# Shaping a minibinder for bacterial inosine-5'-monophosphate dehydrogenase

A methionine flanked by arginines marks this site on bacterial inosine-5'-monophosphate dehydrogenase, an enzyme of guanine nucleotide synthesis. Facing it is a two-helix minibinder of 83 residues.

Target: MTVARILAEKGSSVITVSPDRTLDEAIHLLADKSIGAVVVTNADGTVAGIISERDIMRVLARHGGASFDERVSAHMTTKVVTCTRTATIEDVMETMTNGRFRHIPVCEEGKLVGMISIGDVVKRRIATVEAEHQAMRDYITMA

Starting binder: PFKKLLKAAKKLRRNLRDAENFAFLKRLQEDERQEQPLIRRLFRVRSSGGADSAEEEAEVLAMIRAMLAAYEAREKREEEEEQ

The two are predicted to dock like this:
Amino acid sequence: MTVARILAEKGSSVITVSPDRTLDEAIHLLADKSIGAVVVTNADGTVAGIISERDIMRVLARHGGASFDERVSAHMTTKVVTCTRTATIEDVMETMTNGRFRHIPVCEEGKLVGMISIGDVVKRRIATVEAEHQAMRDYITMA
Amino acid sequence: PFKKLLKAAKKLRRNLRDAENFAFLKRLQEDERQEQPLIRRLFRVRSSGGADSAEEEAEVLAMIRAMLAAYEAREKREEEEEQ
């Protein structure tokens, strides 16, 4: 199972936000799209960072509701770890575990082409294990 | 013979690492599921703008702080047990 396959199944649209938007605007976007993180892009389309519902939650818990008016650029993660479409699900699991990432942007030739969430990975891993268990049960019951 | 056994041992080690990674990711996903209702409630309260919204916002933020503190305490205990 590759990242390319996962993106094909979940859809190819990429949702982004400007670094100049507020945290309030970012959480509205996240809620509207039912996603846990969004890539922050510069005007030229390059990746500036990533920001998640958890990042915003931590800011609000620490600094209070006035923080809603603060800029995405002030709180986003700027050292973004990405993957490519050829990465396997096992590669992505390793990267997410090592970095404690719940989301990994997918880039090809410097361009953002998608994002993989922890839910995308867990769902497909469960499906793989269930298929293996079903195949094993079928094999055993023939004996 | 010996080379076949070594190859099998390397594959088992890789499979165990994949299983450990998967278990860790399932916990992160569960944390996310617990966070979502509070974040959504905070979002609704802020969008409403009513007279009581400041009190409810403060209540939701307090619940979020307690949840984050519990996560940090759990992670600290788990790191100490592994060391």

All structures and outcomes here are computed predictions, not measurements. Mutations are always in the binder, and each mutant is built on the current lead, the best design so far.

## 1. Positions 31, 43 and 79

Problem: A mutant with D to E at position 31, F to H at 43 and E to Q at 79 binds about as well as the starting design. True or false?

Solution: False; it is predicted to bind better and becomes the current lead. D31 only grazes target R102, whereas the longer E31 forms a salt bridge with target R54. Position 43 moves from target I27 to H28 and A31, and position 79 stays clear of the interface. The new charge pair plausibly helps, though its effect is not isolated.

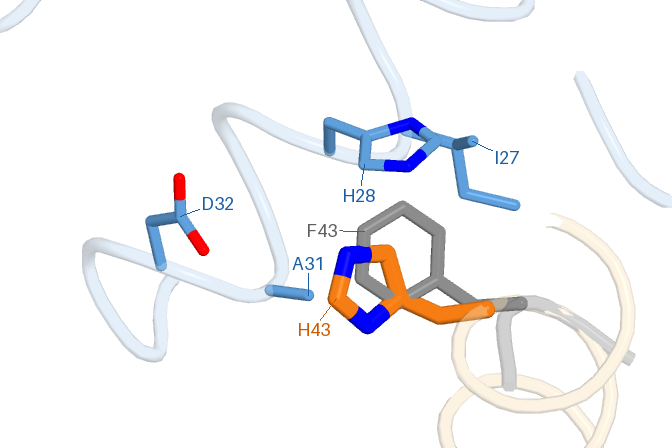
F to H at position 43, with the old side chain gray, the new one orange and target I27, H28, A31 and D32 blue. Only one of the repeated predictions is pictured each time, with dashes for its possible hydrogen bonds; the text follows the consensus of the predictions, so the two can differ.

## 2. Positions 28, 64 and 75

Problem: How is binding affected by L to H at position 28, I to Y at 64 and E to V at 75?

Solution: Negatively, by prediction. The polar histidine loses most of leucine's packing against target R100 and I118, and V75 drops a salt bridge to target R100. These losses may outweigh Y64 reaching target L60 as well as M57.

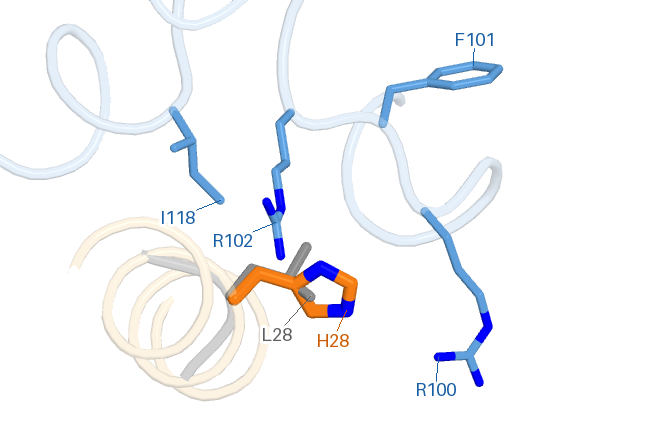
L to H at position 28, with target R100, R102 and I118.

## 3. Positions 17, 24 and 31

Problem: Is binding preserved, improved or reduced following R to M at position 17, F to L at 24 and E to K at 31?

Solution: Predicted binding is greatly reduced. M17 loses the salt bridge to target E94, and L24 keeps target T97 but not R100. K31 puts a positive charge beside target R54 and R102, probably turning attraction into repulsion.

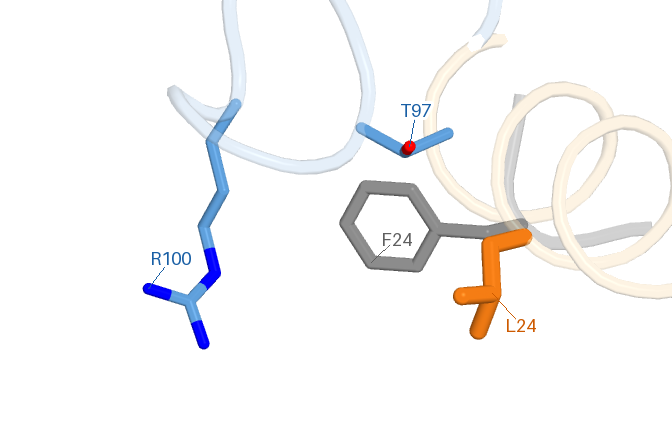
F to L at position 24, with target T97 and R100.

## 4. Positions 35, 65 and 75

Problem: If the current lead acquires E to V at position 35, R to K at 65 and E to I at 75, which way does binding move?

Solution: Downward, the prediction says. V35 still touches target M57 but cannot pair with R54 and R102. K65 loses a hydrogen bond to the backbone of target A61, and I75 leaves target R100. New salt bridges from binder E32 apparently fail to compensate.

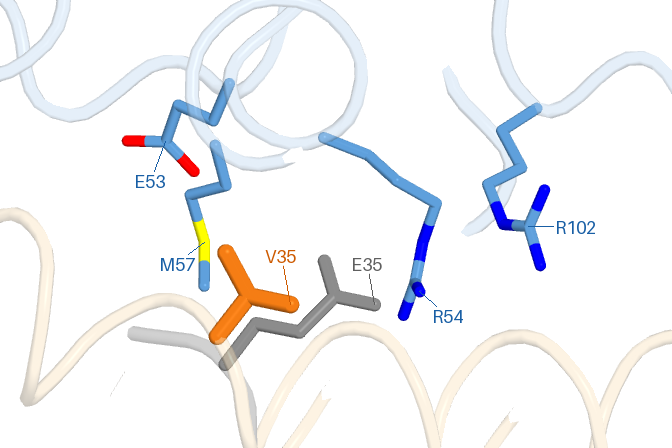
E to V at position 35, with target R54, M57 and R102.

## 5. Positions 26, 28 and 67

Problem: Could K to Q at position 26, L to M at 28 and M to L at 67 weaken the interaction?

Solution: Unlikely; predicted binding stays similar, so the current lead stands. Methionine, also hydrophobic, keeps leucine's contacts with target R100 and I118, and positions 26 and 67 are marginal before and after. Binder E75 loses its salt bridge to target R100, suggesting that this pair is dispensable.

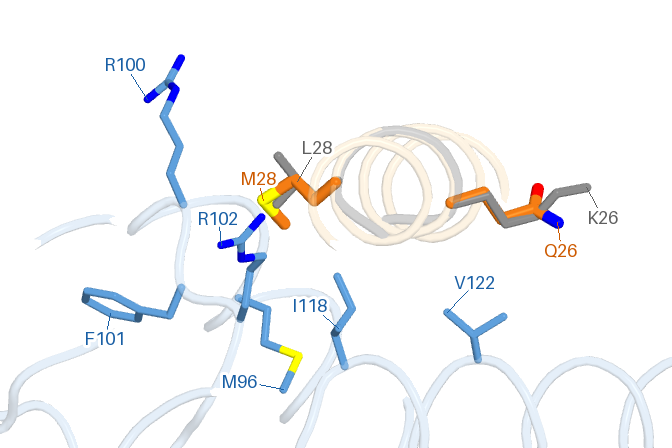
L to M at position 28 and K to Q at 26, with target R100, I118 and V122.

## 6. Positions 28, 31 and 46

Problem: A mutant with L to V at position 28, E to D at 31 and R to Q at 46 matches the current lead. True or false?

Solution: False; it is predicted to bind worse. The shorter D31 loses target R54, and Q46 reduces a salt bridge with target D24 to a hydrogen bond. V28 keeps target I118 while trading R100 for R102. The missing charge pairs are the likely cost.

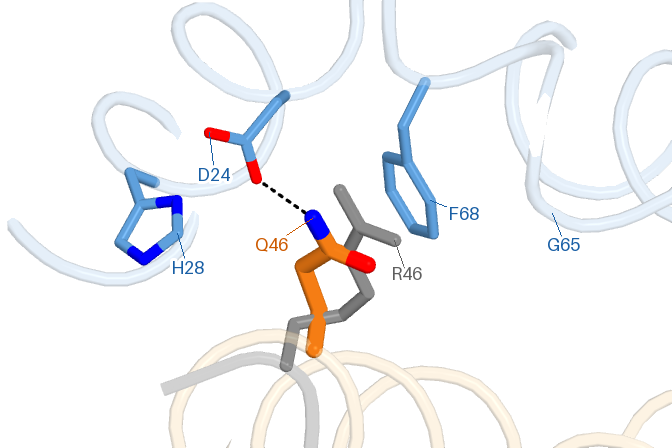
R to Q at position 46, with target D24 and F68.

## 7. Positions 24, 32 and 35

Problem: How is binding affected by F to K at position 24, E to M at 32 and E to K at 35?

Solution: Very negatively, by prediction. The mutant cannot be placed reliably, so its contacts are unknown. In the current lead, F24 rests on target T97 and R100, E32 meets target R102, and E35 pairs with target R54 and R102. Those arginines would presumably repel the new lysines.

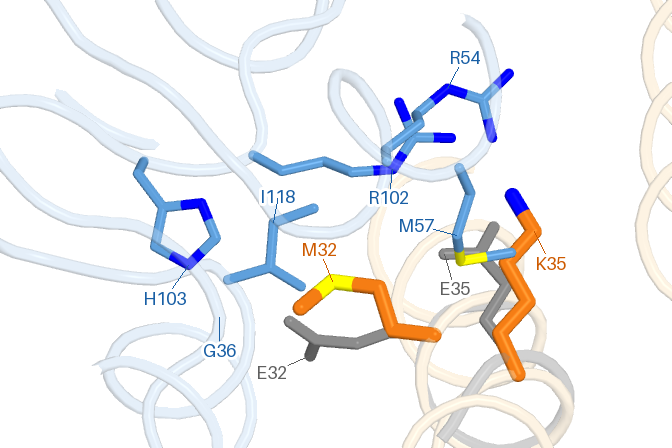
E to K at position 35 and E to M at 32, with target R54, M57 and R102.

## 8. Positions 17, 32 and 39

Problem: Is binding preserved, improved or reduced following R to H at position 17, E to Q at 32 and I to R at 39?

Solution: Reduced, in the model. H17 holds target E94 by a hydrogen bond instead of a salt bridge, while Q32 stays against target R102. R39 gains a salt bridge to target E53 but gives up M57, so a new charge pair may not repay lost hydrophobic packing.

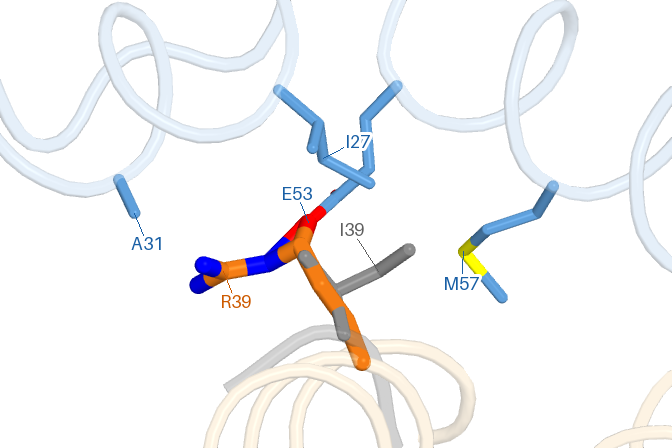
I to R at position 39, with target E53 and M57.

## 9. Positions 24, 32 and 39

Problem: Given F to W at position 24, E to K at 32 and I to V at 39, which way does binding move?

Solution: Predicted binding falls steeply. W24 keeps target R100 but loses T97. K32 leaves target R102 and only brushes G36, consistent with charge repulsion. V39 retains target E53 and M57 and adds I27, making it a less likely cause.

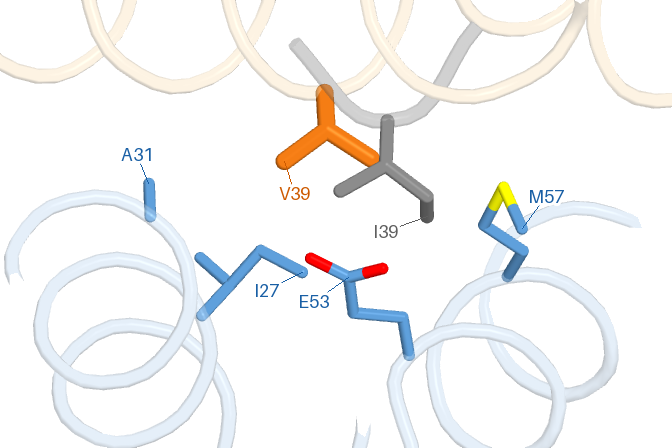
I to V at position 39, with target I27, E53 and M57.

## 10. Positions 17, 22 and 25

Problem: Could R to Y at position 17, F to M at 22 and L to F at 25 weaken the interaction?

Solution: Yes, a large weakening is predicted. Y17 loses the salt bridge to target E94, and M22 loses target M93. F25 adds target V121 to M93, M96 and I118, but the ring may be too bulky for this hydrophobic patch.

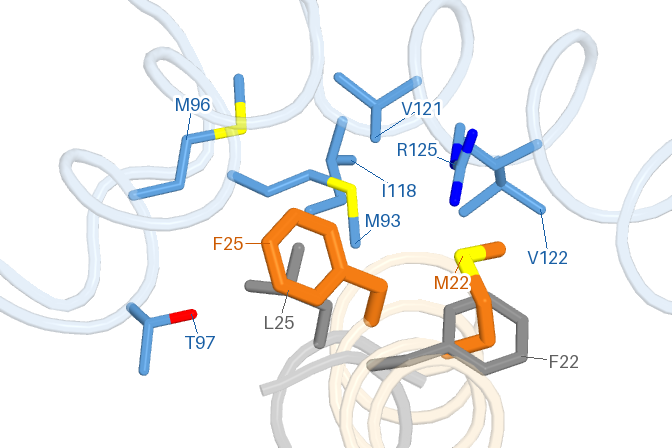
L to F at position 25 and F to M at 22, with target M93, I118 and V122.

## 11. Positions 25, 36 and 61

Problem: A mutant with L to A at position 25, Q to S at 36 and L to I at 61 binds about as well as the current lead. True or false?

Solution: False; it is predicted to bind better, and all three mutations carry forward. A25 gives up target M96 but keeps M93 and I118. S36 hydrogen-bonds to target E53, which Q36 hardly reaches, and position 61 shifts from target L60 to G64. Binder N21 gains a hydrogen bond to target T97. Smaller side chains may let the first helix settle better, but no single mutation can take the credit.

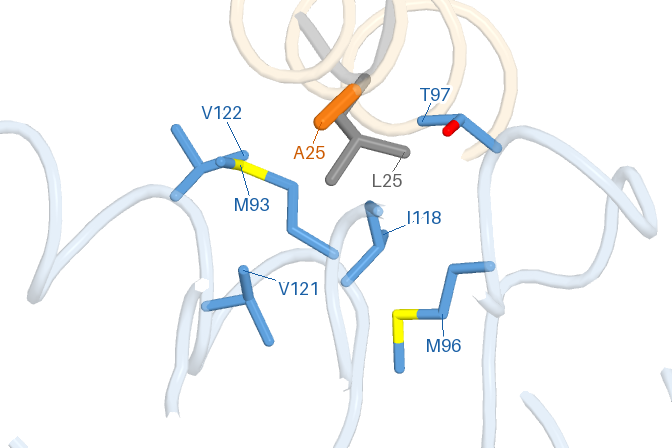
L to A at position 25, with target M93, M96 and I118.

## 12. Positions 28, 29 and 32

Problem: How is binding affected by L to A at position 28, Q to H at 29 and E to D at 32?

Solution: The predicted effect is strongly negative. A28 loses target T97, and H29 loses target I118. D32 gains a salt bridge with target R102 but gives up a hydrogen bond to H103. Thinner packing probably outweighs the improved charge pairing.

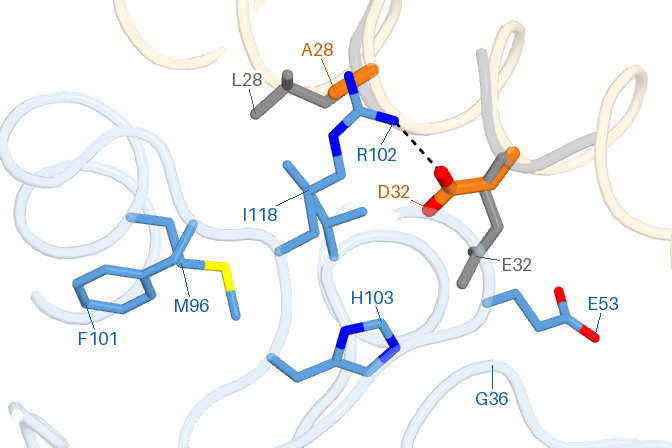
L to A at position 28 and E to D at 32, with target R102, H103 and I118.

## 13. Positions 24, 38 and 57

Problem: Is binding preserved, improved or reduced following F to Y at position 24, L to N at 38 and E to T at 57?

Solution: Reduced, by prediction, though the contacts explain little. Y24 keeps target T97 and R100, T57 keeps target F68, and position 38, previously clear of the interface, just skims target M57. Nearby, binder L42 loses target F68.

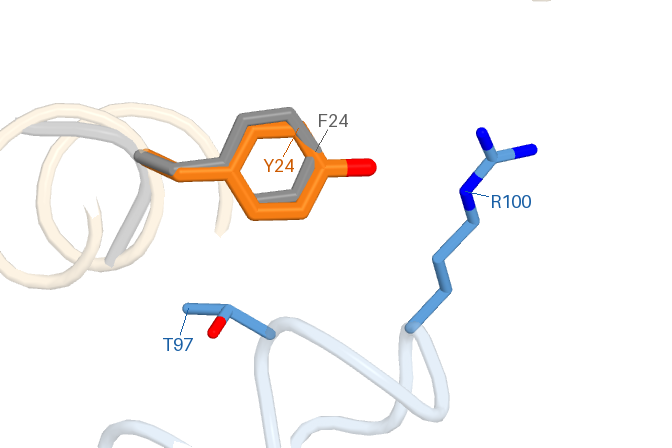
F to Y at position 24, with target T97 and R100.

## 14. Positions 26, 29 and 38

Problem: If the current lead acquires K to I at position 26, Q to H at 29 and L to N at 38, where does binding go?

Solution: Downward, in the model. Contacts at the mutated positions are unchanged, although binder F22 loses target V122 and binder I61 loses target G64. N38, shared with mutant 13, may unsettle the helix, since asparagine suits helices less well than leucine.

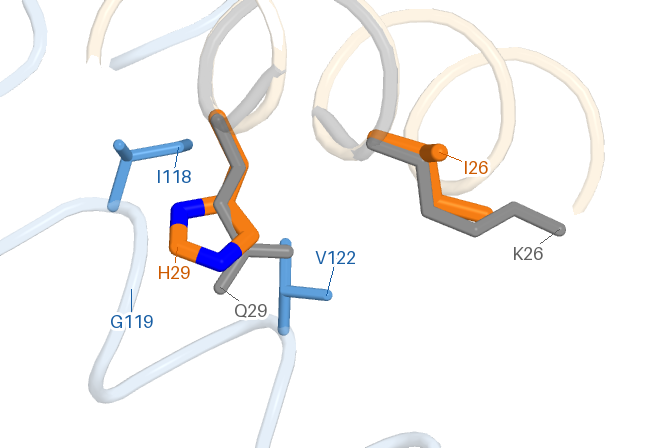
Q to H at position 29 and K to I at 26, with target I118, G119 and V122.

## 15. Positions 40, 68 and 71

Problem: Could R to E at position 40, L to M at 68 and Y to I at 71 weaken the interaction?

Solution: Unlikely; it is expected to stay similar, and the current lead is kept. E40 largely lets go of target A31, while M68 adds target R54 and A61 to M57 and R58. I71 lies against target R54 as tyrosine does. This stretch of the second helix seems to accept other hydrophobic shapes.

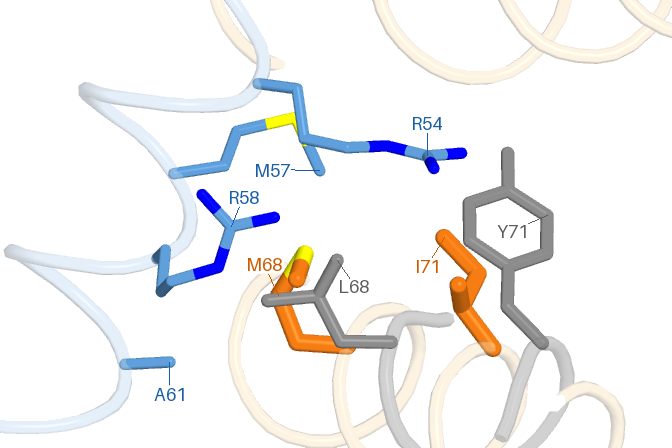
L to M at position 68 and Y to I at 71, with target R54, M57, R58 and A61.

## 16. Positions 31, 61 and 71

Problem: A mutant with E to R at position 31, I to F at 61 and Y to R at 71 matches the current lead. True or false?

Solution: False; predicted binding is worse. R31 loses the salt bridge to target R54, as does binder E35. R71 leaves target R54 and brings positive charge near R102. F61 spreads from target G64 onto L60, G65 and F68, apparently without offsetting the charge mismatch.

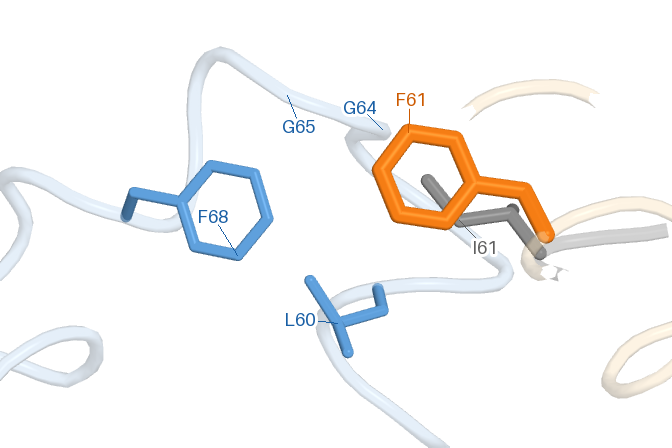
I to F at position 61, with target L60, G64, G65 and F68.

## 17. Positions 35, 42 and 65

Problem: How is binding affected by E to Q at position 35, L to I at 42 and R to K at 65?

Solution: Negatively, the prediction says. Q35 still packs against target R54 and M57 but loses the salt bridges to R54 and R102, suggesting that shape alone is insufficient. I42 keeps target F68. K65 again loses the hydrogen bond to target A61 and may share the blame.

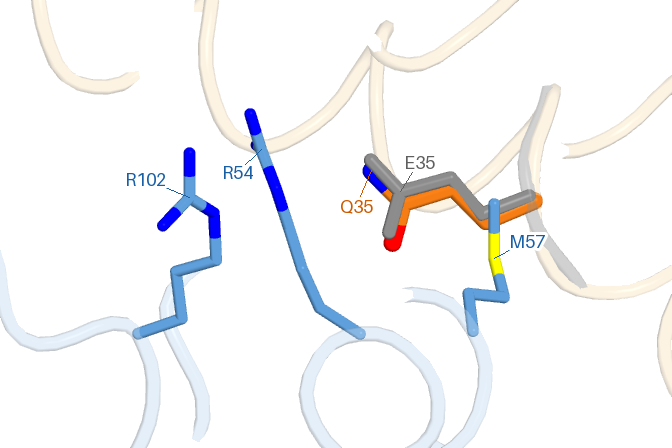
E to Q at position 35, with target R54, M57 and R102.

## 18. Positions 32, 36 and 65

Problem: Is binding preserved, improved or reduced following E to D at position 32, S to P at 36 and R to K at 65?

Solution: Modelled binding is reduced. D32 gains salt bridges to target R54 and R102, but the three positions lose their hydrogen bonds to target H103, E53 and A61 respectively. Proline, lacking a backbone amide hydrogen, probably also strains the helix.

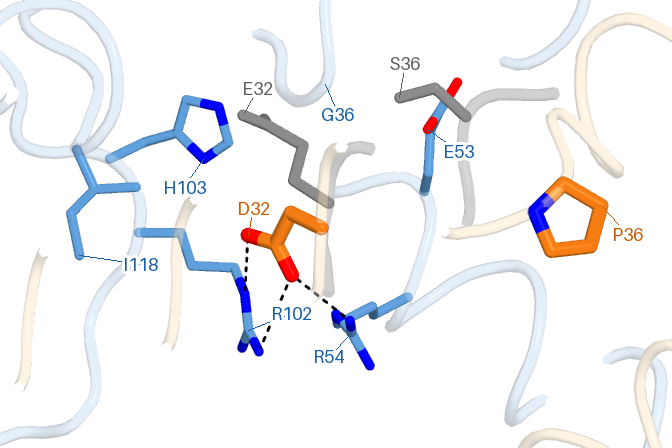
E to D at position 32 and S to P at 36, with target E53, R54, R102 and H103.

## 19. Positions 24, 39 and 75

Problem: Given F to V at position 24, I to N at 39 and E to A at 75, which way does binding move?

Solution: Sharply downward, by prediction. V24 reaches target T97 but no longer R100, and A75 loses only a glancing contact with that arginine. N39 still meets target E53 and M57, but its polar amide probably suits the methionine less well than isoleucine does.

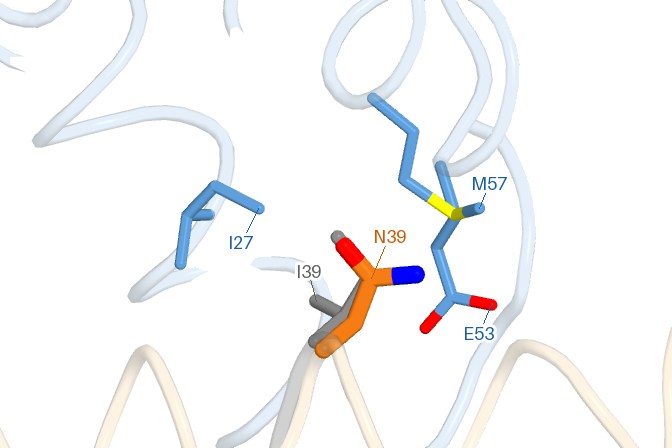
I to N at position 39, with target I27, E53 and M57.

## What the target wants

The best design overall is mutant 11, which also carries the mutations of mutant 1: PFKKLLKAAKKLRRNLRDAENFAFAKRLQEEERQESPLIRRLHRVRSSGGADSAEEEAEVIAMIRAMLAAYEAREKREQEEEQ

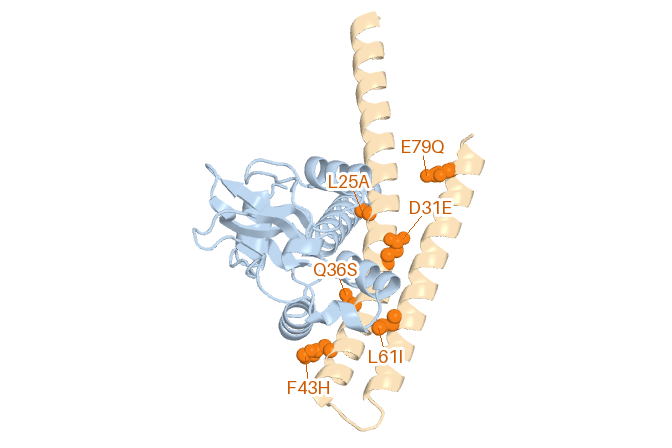
The final complex, with the target pale blue, the binder pale orange and side chains that differ from the start as orange spheres.

Because mutations always come in groups, preferences at single positions are inferences. The first helix carries most of the interface, and there the predictions favor glutamates at 31, 32 and 35, facing target R54 and R102. They also favor arginines at 17 and 46, opposite target E94 and D24.

For packing, the predictions favor phenylalanines at 22 and 24, leucine or methionine at 28 against target I118, and a hydrophobic residue at 39 against target M57. Small residues at 25 and 36, and histidine at 43, accompany the predicted gains. On the second helix, arginine is favored at 65 for the backbone of target A61, while 68 and 71 tolerate hydrophobic alternatives.

The predictions argue against positive charge at 31, 32 or 35, replacing F24, shrinking L28, and putting proline or asparagine into the middle of the first helix.